The binder covered a mostly helical surface on an aldolase from Alphaproteobacteria, where a few nonpolar side chains lay among many charged ones, next to a short loop.

Target sequence: MNTFDERKKGFESKYQRDQEVEFKVRANRNKLLAQWAAEILNPENIDEYIKEVRVSDLEKPGDDDIIDKLINDFEKKSVNISKEEIINKIELFESEARSIVSKQS

Starting 78-residue minibinder: QEDKMEKLRELFRKLLALASKDEADLRRRLRPMMRIARRAANDNNPDDADFIKQLIEIFEVLLARLKKRRKEEKKKKQ

Predicted structure:
Amino acid sequence: MNTFDERKKGFESKYQRDQEVEFKVRANRNKLLAQWAAEILNPENIDEYIKEVRVSDLEKPGDDDIIDKLINDFEKKSVNISKEEIINKIELFESEARSIVSKQS
Amino acid sequence: QEDKMEKLRELFRKLLALASKDEADLRRRLRPMMRIARRAANDNNPDDADFIKQLIEIFEVLLARLKKRRKEEKKKKQ
């Protein structure tokens, strides 16, 4: 393997590890977000609610699906939590998730 | 943990079989998850073992959701 091939494989390996970090950050963020929502909503099965929130993010890119789910869940319980507050929590929990993931590596 | 990886692979195959053309993004998102899970299984890190269990639970919920969606689609076409 020549030096050019070694650099290409090194770049591809780092790219894959960066993707894994971003996935873990997003998974931890969604878990934190789901826990926060469950504390407010007090569902009968907290663990199942957390799973439902985490799954809501898997089918499409972006945060629209998880935001829409939380808005709907809060509206069903007559909880006055705005979309803006949900977005602020997403930003907060993403920062906390990055701290968690960096300490694991 | 090979038992957990075998379960996760089974769920992955079922999810791929149920994914429709409109859900092509789902396949693209699931494949990296399987790569991450395989790496976690090889590393013997306790945090990674819990991660595989969490993926299994998430995939089970997603599979149930897709099965329900397919049943509803068949009813609408009839």

All structures and binding outcomes here were predicted by computer, not measured. Each mutant was compared with the reference, meaning the best design up to that point.

## Mutant 1: R29I, M33F, F51V

In the binder's second helix, Arg29 hydrogen-bonded to the backbone of target Asp57 and Leu58, while Met33 lay against target Phe23 and Leu58. Phe51, in its third helix, also met target Phe23. The three changes were predicted to impair binding severely, leaving no reliable bound arrangement. Lost hydrogen bonds and altered nonpolar packing may both have contributed.

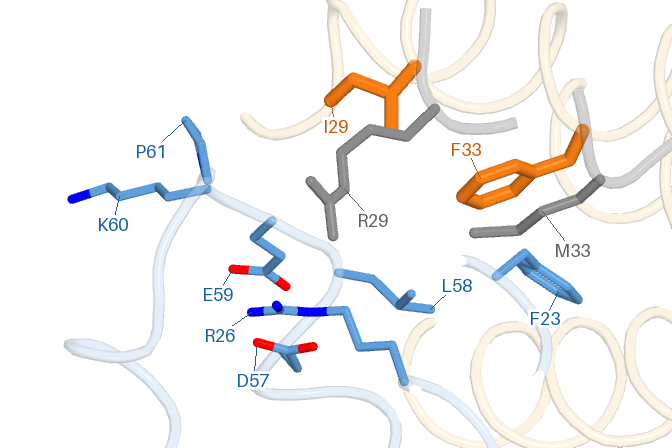
R29I and M33F near target Phe23, Asp57 and Leu58, with old side chains gray, new ones orange and target residues blue. Each close-up shows one of several predicted models, with close polar atoms joined by dashes; the text counts only contacts that most of the models share.

## Mutant 2: L62Y, R65D

Binder Leu62 touched target Val55 and Glu59, and binder Arg65 touched the same valine. Predicted binding was essentially unchanged, so the reference stayed. The tyrosine added contact with target Leu58 and a hydrogen bond to target Glu59, but the aspartate brought negative charge near that glutamate. The effects may have cancelled.

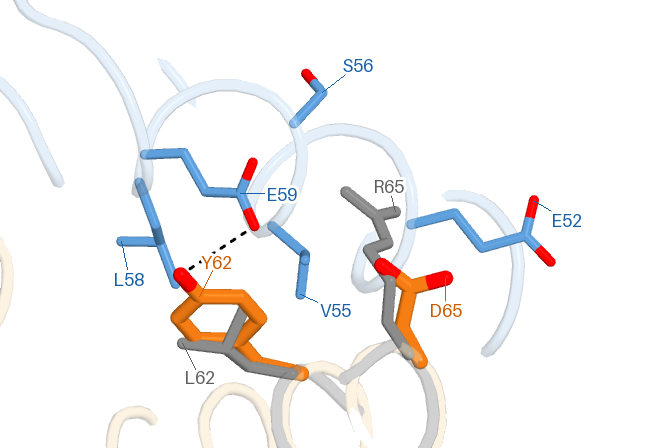
L62Y and R65D beside target Val55, Leu58 and Glu59.

## Mutant 3: D48L, R69M

Toward opposite ends of the binder's third helix, Asp48 and Arg69 formed salt bridges with target Lys24 and Glu59, respectively. Replacing both was predicted to impair binding greatly. The binder could not be placed with confidence, perhaps because uncharged side chains could no longer tether that helix.

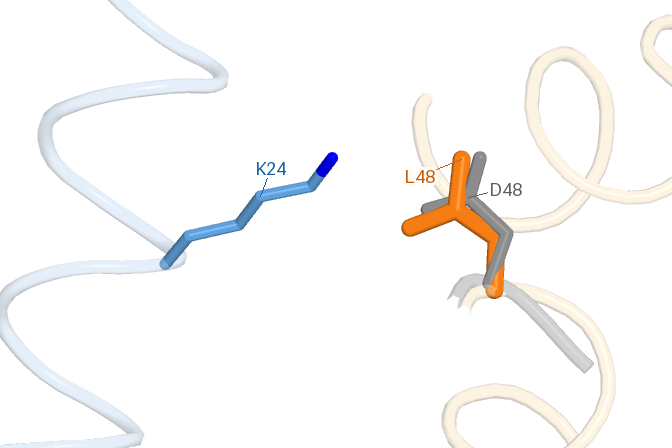
D48L beside target Lys24, with the mutant laid onto the reference's pose.

## Mutant 4: R39L, L55M

Binder Arg39 paired with target Glu20 but also lay against the like-charged target Arg17. Binder Leu55 touched target Phe23. This mutant was predicted to improve binding and became the reference. The new leucine only grazed target Glu20, the methionine kept the phenylalanine contact, and binder Leu26 gained a backbone hydrogen bond with target Glu59. Relief of charge repulsion may have helped, though the two changes were not separated here.

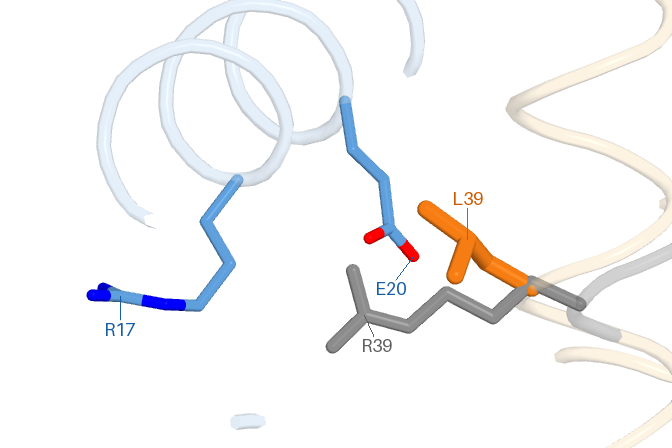
R39L beside target Arg17 and Glu20.

## Mutant 5: R27L

Arg27, in the binder's second helix, had no consistent contact with the target. Leucine there was predicted to impair binding sharply. It made no lasting contact either, but neighbouring Leu26 lost its backbone bond to target Glu59, and binder Asp25 left target Pro61. The effect was probably indirect, through how this stretch met the target's loop.

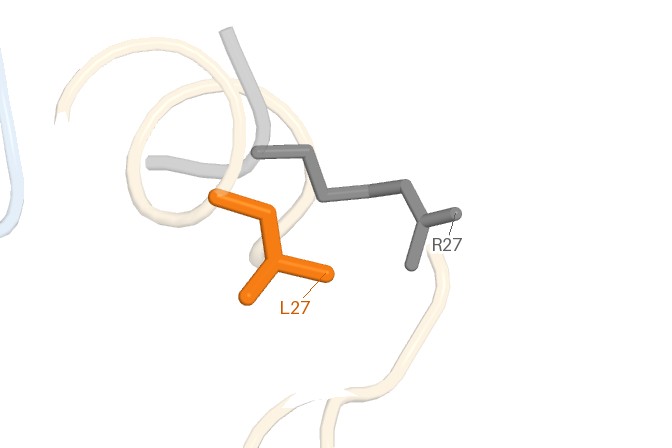
R27L, with no target residue near enough to draw.

## Mutant 6: R35L, I36R, R69H

Binder Arg35 hydrogen-bonded to target Gln19, binder Ile36 rested on target Glu20 and Phe23, and binder Arg69 paired with target Glu59. Together the changes were predicted to impair binding heavily, and no dependable complex emerged. Any of the three could have been responsible, since each replaced a working contact.

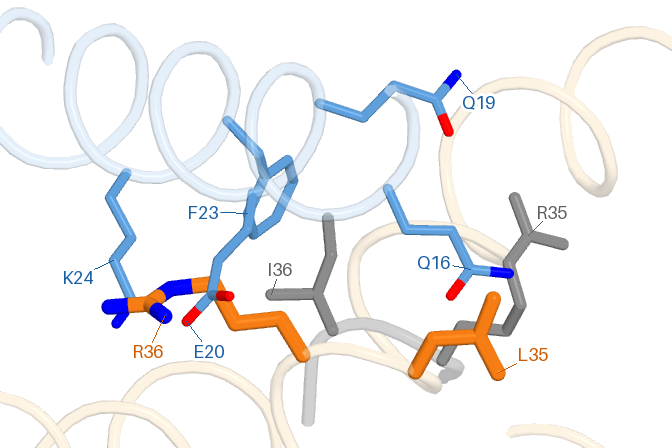
I36R and R35L near target Gln19, Glu20 and Phe23, with the mutant laid onto the reference's pose.

## Mutant 7: P32H, I58L

Binder Pro32 had no regular partner, whereas binder Ile58 sat against target Arg54, Val55 and Leu58. The pair of changes was predicted to improve binding, and both were carried forward. The histidine reached target Gln19, the leucine met target Lys51, Arg54 and Val55, and binder Arg29 gained contact with target Glu59 and Pro61. Removing a proline may have eased the helix, or leucine's shape may have fitted better.

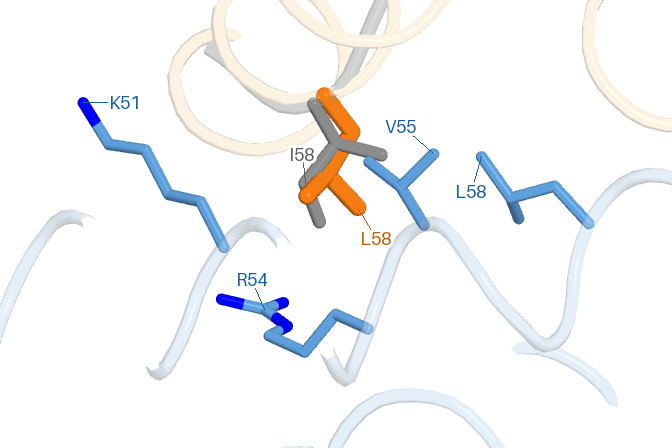
I58L among target Lys51, Arg54, Val55 and Leu58.

## Mutant 8: E23R, I36L

Glu23, in a binder loop, lay near the like-charged target Glu59, and binder Ile36 covered target Gln19, Glu20 and Phe23. The mutant was predicted to impair binding strongly. Although the arginine formed a salt bridge with target Glu59, the leucine retained only target Gln19, and binder Arg29 lost contacts along the target's loop. The lost packing plausibly outweighed an exposed charge pair.

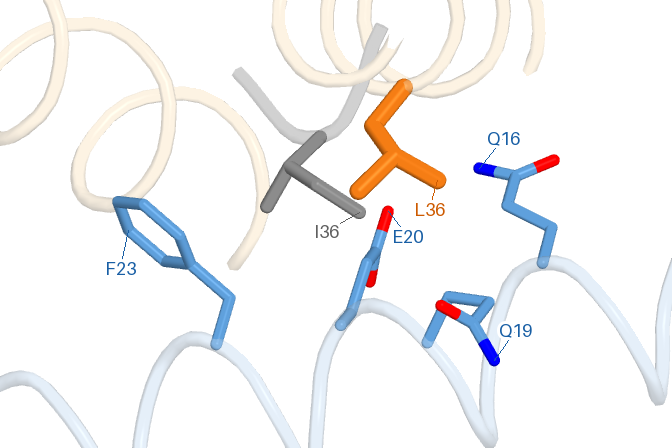
I36L near target Gln19, Glu20 and Phe23.

## Mutant 9: D25E, R65Q

Binder Asp25 touched target Pro61, while binder Arg65 now paired with target Glu52 and lay across target Val55. These changes were predicted to impair binding greatly. Both new side chains only skimmed the target, and binder Leu26 lost its backbone bond. Keeping a residue's charge or polarity was apparently not enough to preserve the fit.

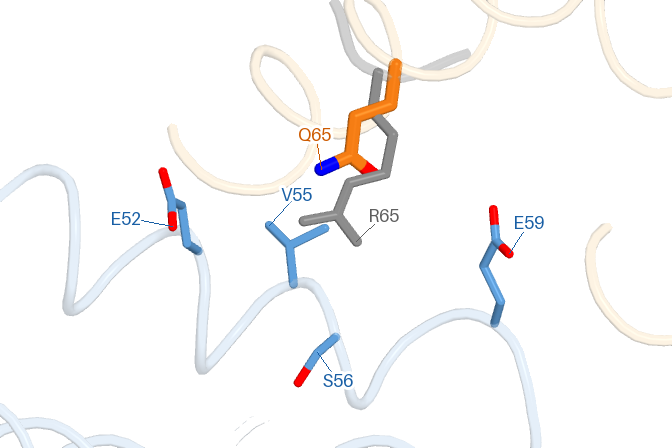
R65Q beside target Glu52 and Val55.

## Mutant 10: D43E, L58W

Binder Asp43 sat near the like-charged target Glu20, and binder Leu58 nestled against target Lys51, Arg54 and Val55. Predicted binding was severely impaired, with no credible placement of the binder. Tryptophan was probably too bulky for a site that had accepted isoleucine and leucine, although the longer acid may also have mattered.

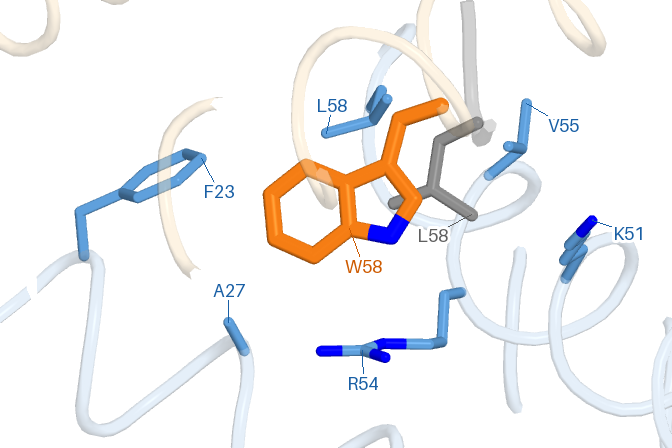
L58W amid target Phe23, Lys51, Arg54 and Val55.

## Mutant 11: N45T, V61K

Asn45, in a binder loop, hydrogen-bonded to the backbone of target Gln104. Binder Val61 touched target Lys51 and Val55. Changing both was predicted to impair binding drastically, and the bound position became uncertain. The new lysine may have repelled target Lys51, and threonine may have missed the hydrogen bond.

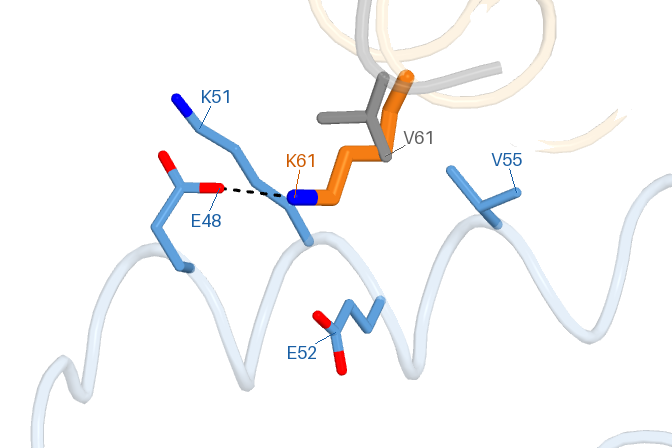
V61K near target Lys51, Glu52 and Val55.

## Mutant 12: L39R

Binder Leu39 now rested against target Gln16. Restoring the original arginine was predicted to impair binding. It hydrogen-bonded to that glutamine, but contacts with target Gln19, Pro61 and Gln104 were lost elsewhere. This single change supported leucine in this reference, perhaps because it let the surrounding interface sit more closely.

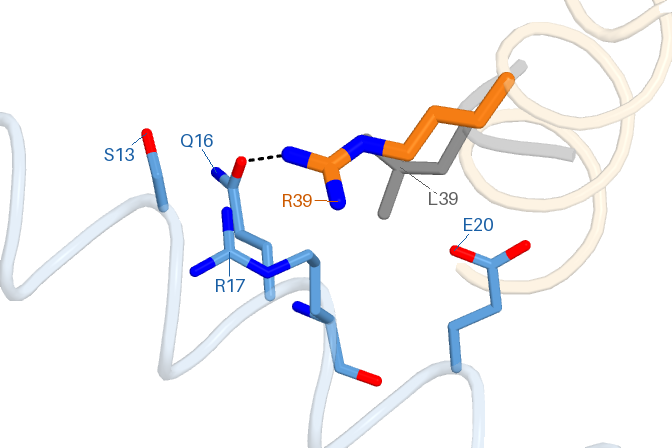
L39R near target Gln16, Arg17 and Glu20.

## Mutant 13: D43Y, F51D

Binder Asp43 still lay near target Glu20, and binder Phe51 leaned on target Phe23 and Lys24. The combination was predicted to impair binding sharply. The tyrosine found no lasting partner, and the new aspartate only brushed target Lys24. Losing aromatic packing seemed the likelier cause, though neither change was tested alone.

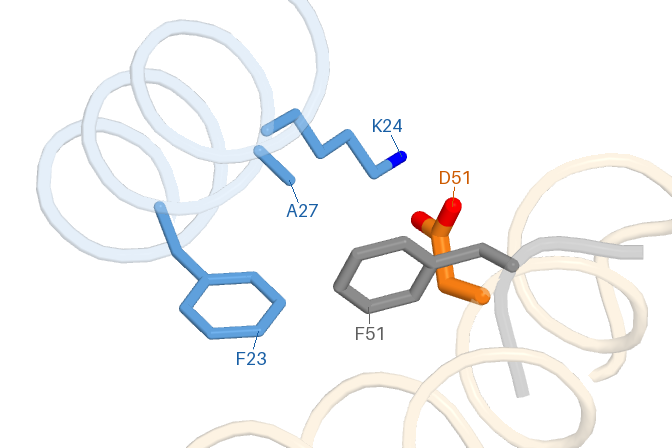
F51D beside target Phe23, Lys24 and Ala27.

## Mutant 14: Q54E

Gln54, in the binder's third helix, hydrogen-bonded to target Arg54. Glutamate was predicted to improve binding and joined the reference. It formed salt bridges with target Lys31 and Arg54. With nearly the same shape as glutamine, it probably helped by adding negative charge where two positive side chains were already within reach.

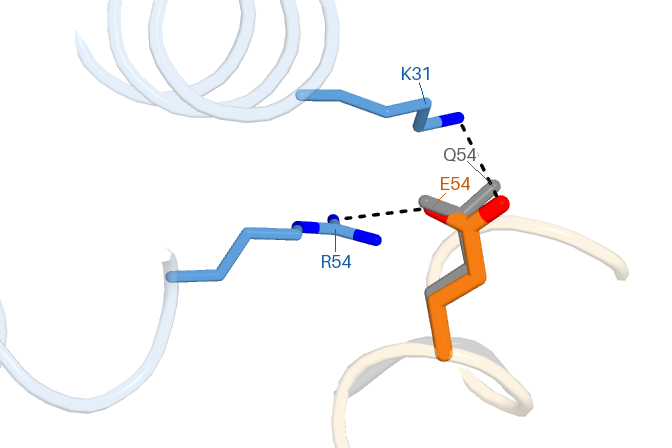
Q54E beside target Lys31 and Arg54.

## Mutant 15: A37M, A40L, F59Y

Binder Ala37 and Phe59 made no persistent contact with the target, and binder Ala40 scarcely reached target Glu20. The trio was predicted to improve binding, and all three changes were kept. The methionine met target Phe23, the leucine lay along target Glu20 and Lys24, and the tyrosine touched target Leu58. Binder Glu57 also gained a salt bridge with target Lys51. Together, the larger side chains probably filled unused space.

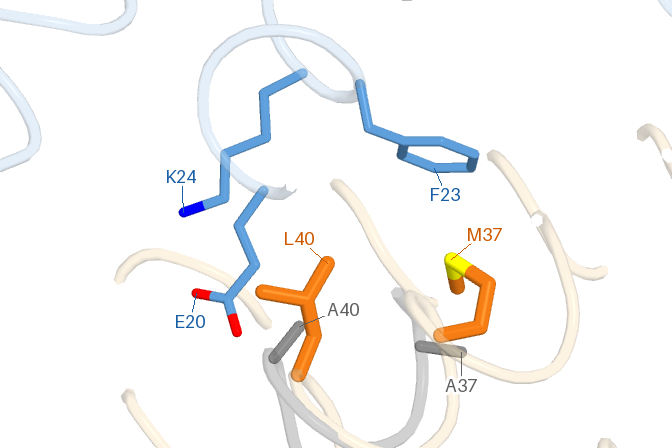
A40L and A37M near target Glu20, Phe23 and Lys24.

## Mutant 16: K76R

Lys76, near the binder's C-terminus, had no regular partner on the target. Arginine left predicted binding about the same and was not adopted. It too stayed out of the interface, which likely explained the neutral result.

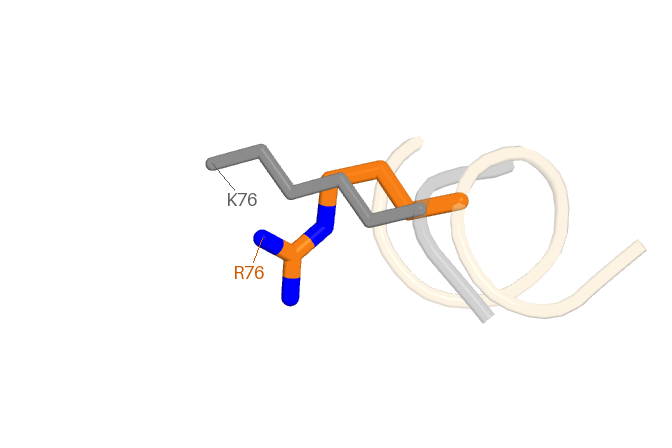
K76R, with no target residue close enough to appear.

## Mutant 17: D25P, L39R

Binder Asp25 touched target Pro61, while binder Leu39 by now only grazed target Gln16 and Glu20. This mutant was predicted neither to improve nor to impair binding appreciably, and the reference stood. The proline just reached target Glu59, and the arginine touched target Gln16 and paired with target Glu20. That salt bridge, absent in mutant 12, may have made arginine tolerable here.

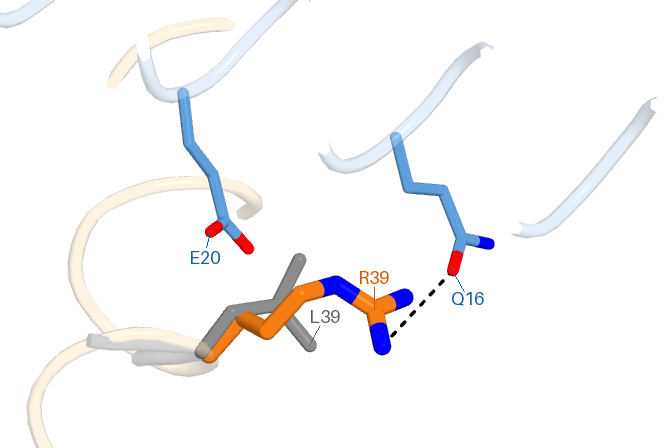
L39R beside target Gln16 and Glu20.

## Mutant 18: M34I, L39R

Binder Met34 had no sustained target contact, and binder Leu39 lightly touched target Gln16 and Glu20. The two changes were predicted to impair binding greatly. Neither new residue engaged the target, and the binder shifted, bringing its Arg9 and Phe12 to target Glu20 while losing contacts with target Asp57 and Pro61. Since arginine had done less harm before, the branched isoleucine may have disturbed the binder's own packing.

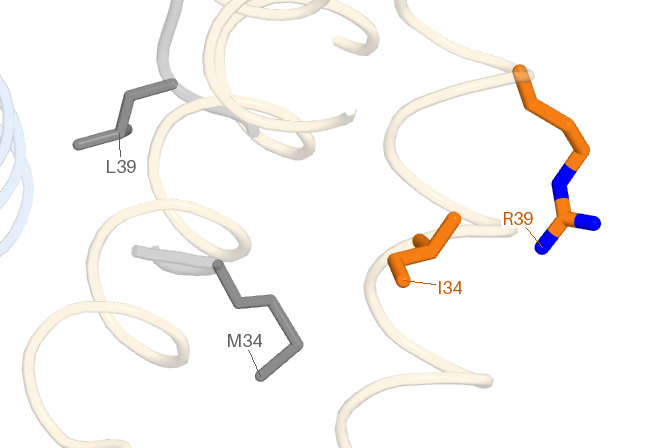
L39R and M34I, with the reference binder laid onto the new pose and no target residue near enough to draw.

## The final design

The best design was mutant 15, which carried P32H, A37M, R39L, A40L, Q54E, L55M, I58L and F59Y. Together these were predicted to improve binding greatly over the start, with a confidently modelled interface.

Final sequence: QEDKMEKLRELFRKLLALASKDEADLRRRLRHMMRIMRLLANDNNPDDADFIKEMIELYEVLLARLKKRRKEEKKKKQ

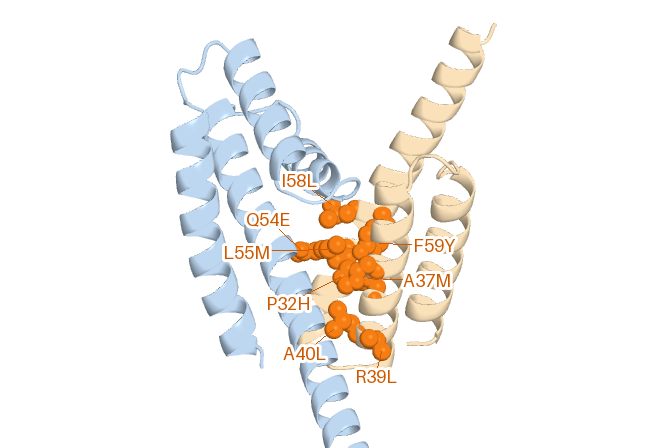
The final complex, with the target pale blue, the binder pale orange and side chains that differ from the start as orange spheres.

## What this target wants

The predictions favored a nonpolar centre. Binder Met33, Ile36, Met37, Phe51 and Met55 surrounded target Phe23, with binder Leu40 alongside. Medium-sized aliphatic side chains at binder positions 58, 61 and 62 covered target Val55, and binder Tyr59 met target Leu58.

Around that centre, they favored complementary charges: acids at binder positions 48, 54 and 57 facing target Lys24, Lys31, Arg54 and Lys51, and arginines at binder positions 65 and 69 facing target Glu52 and Glu59. They also favored keeping the hydrogen bonds from binder Leu26 and Arg29 to the target backbone at Asp57 to Glu59. Single changes supported glutamate at binder position 54, arginine at 27 despite its lack of direct contact, and, depending on context, leucine at 39.

The other warnings came from combined changes and were less certain. The predictions favored avoiding charge at binder positions 36, 51 and 61, a very bulky ring at 58, and the loss of the salt bridges at 48 and 69.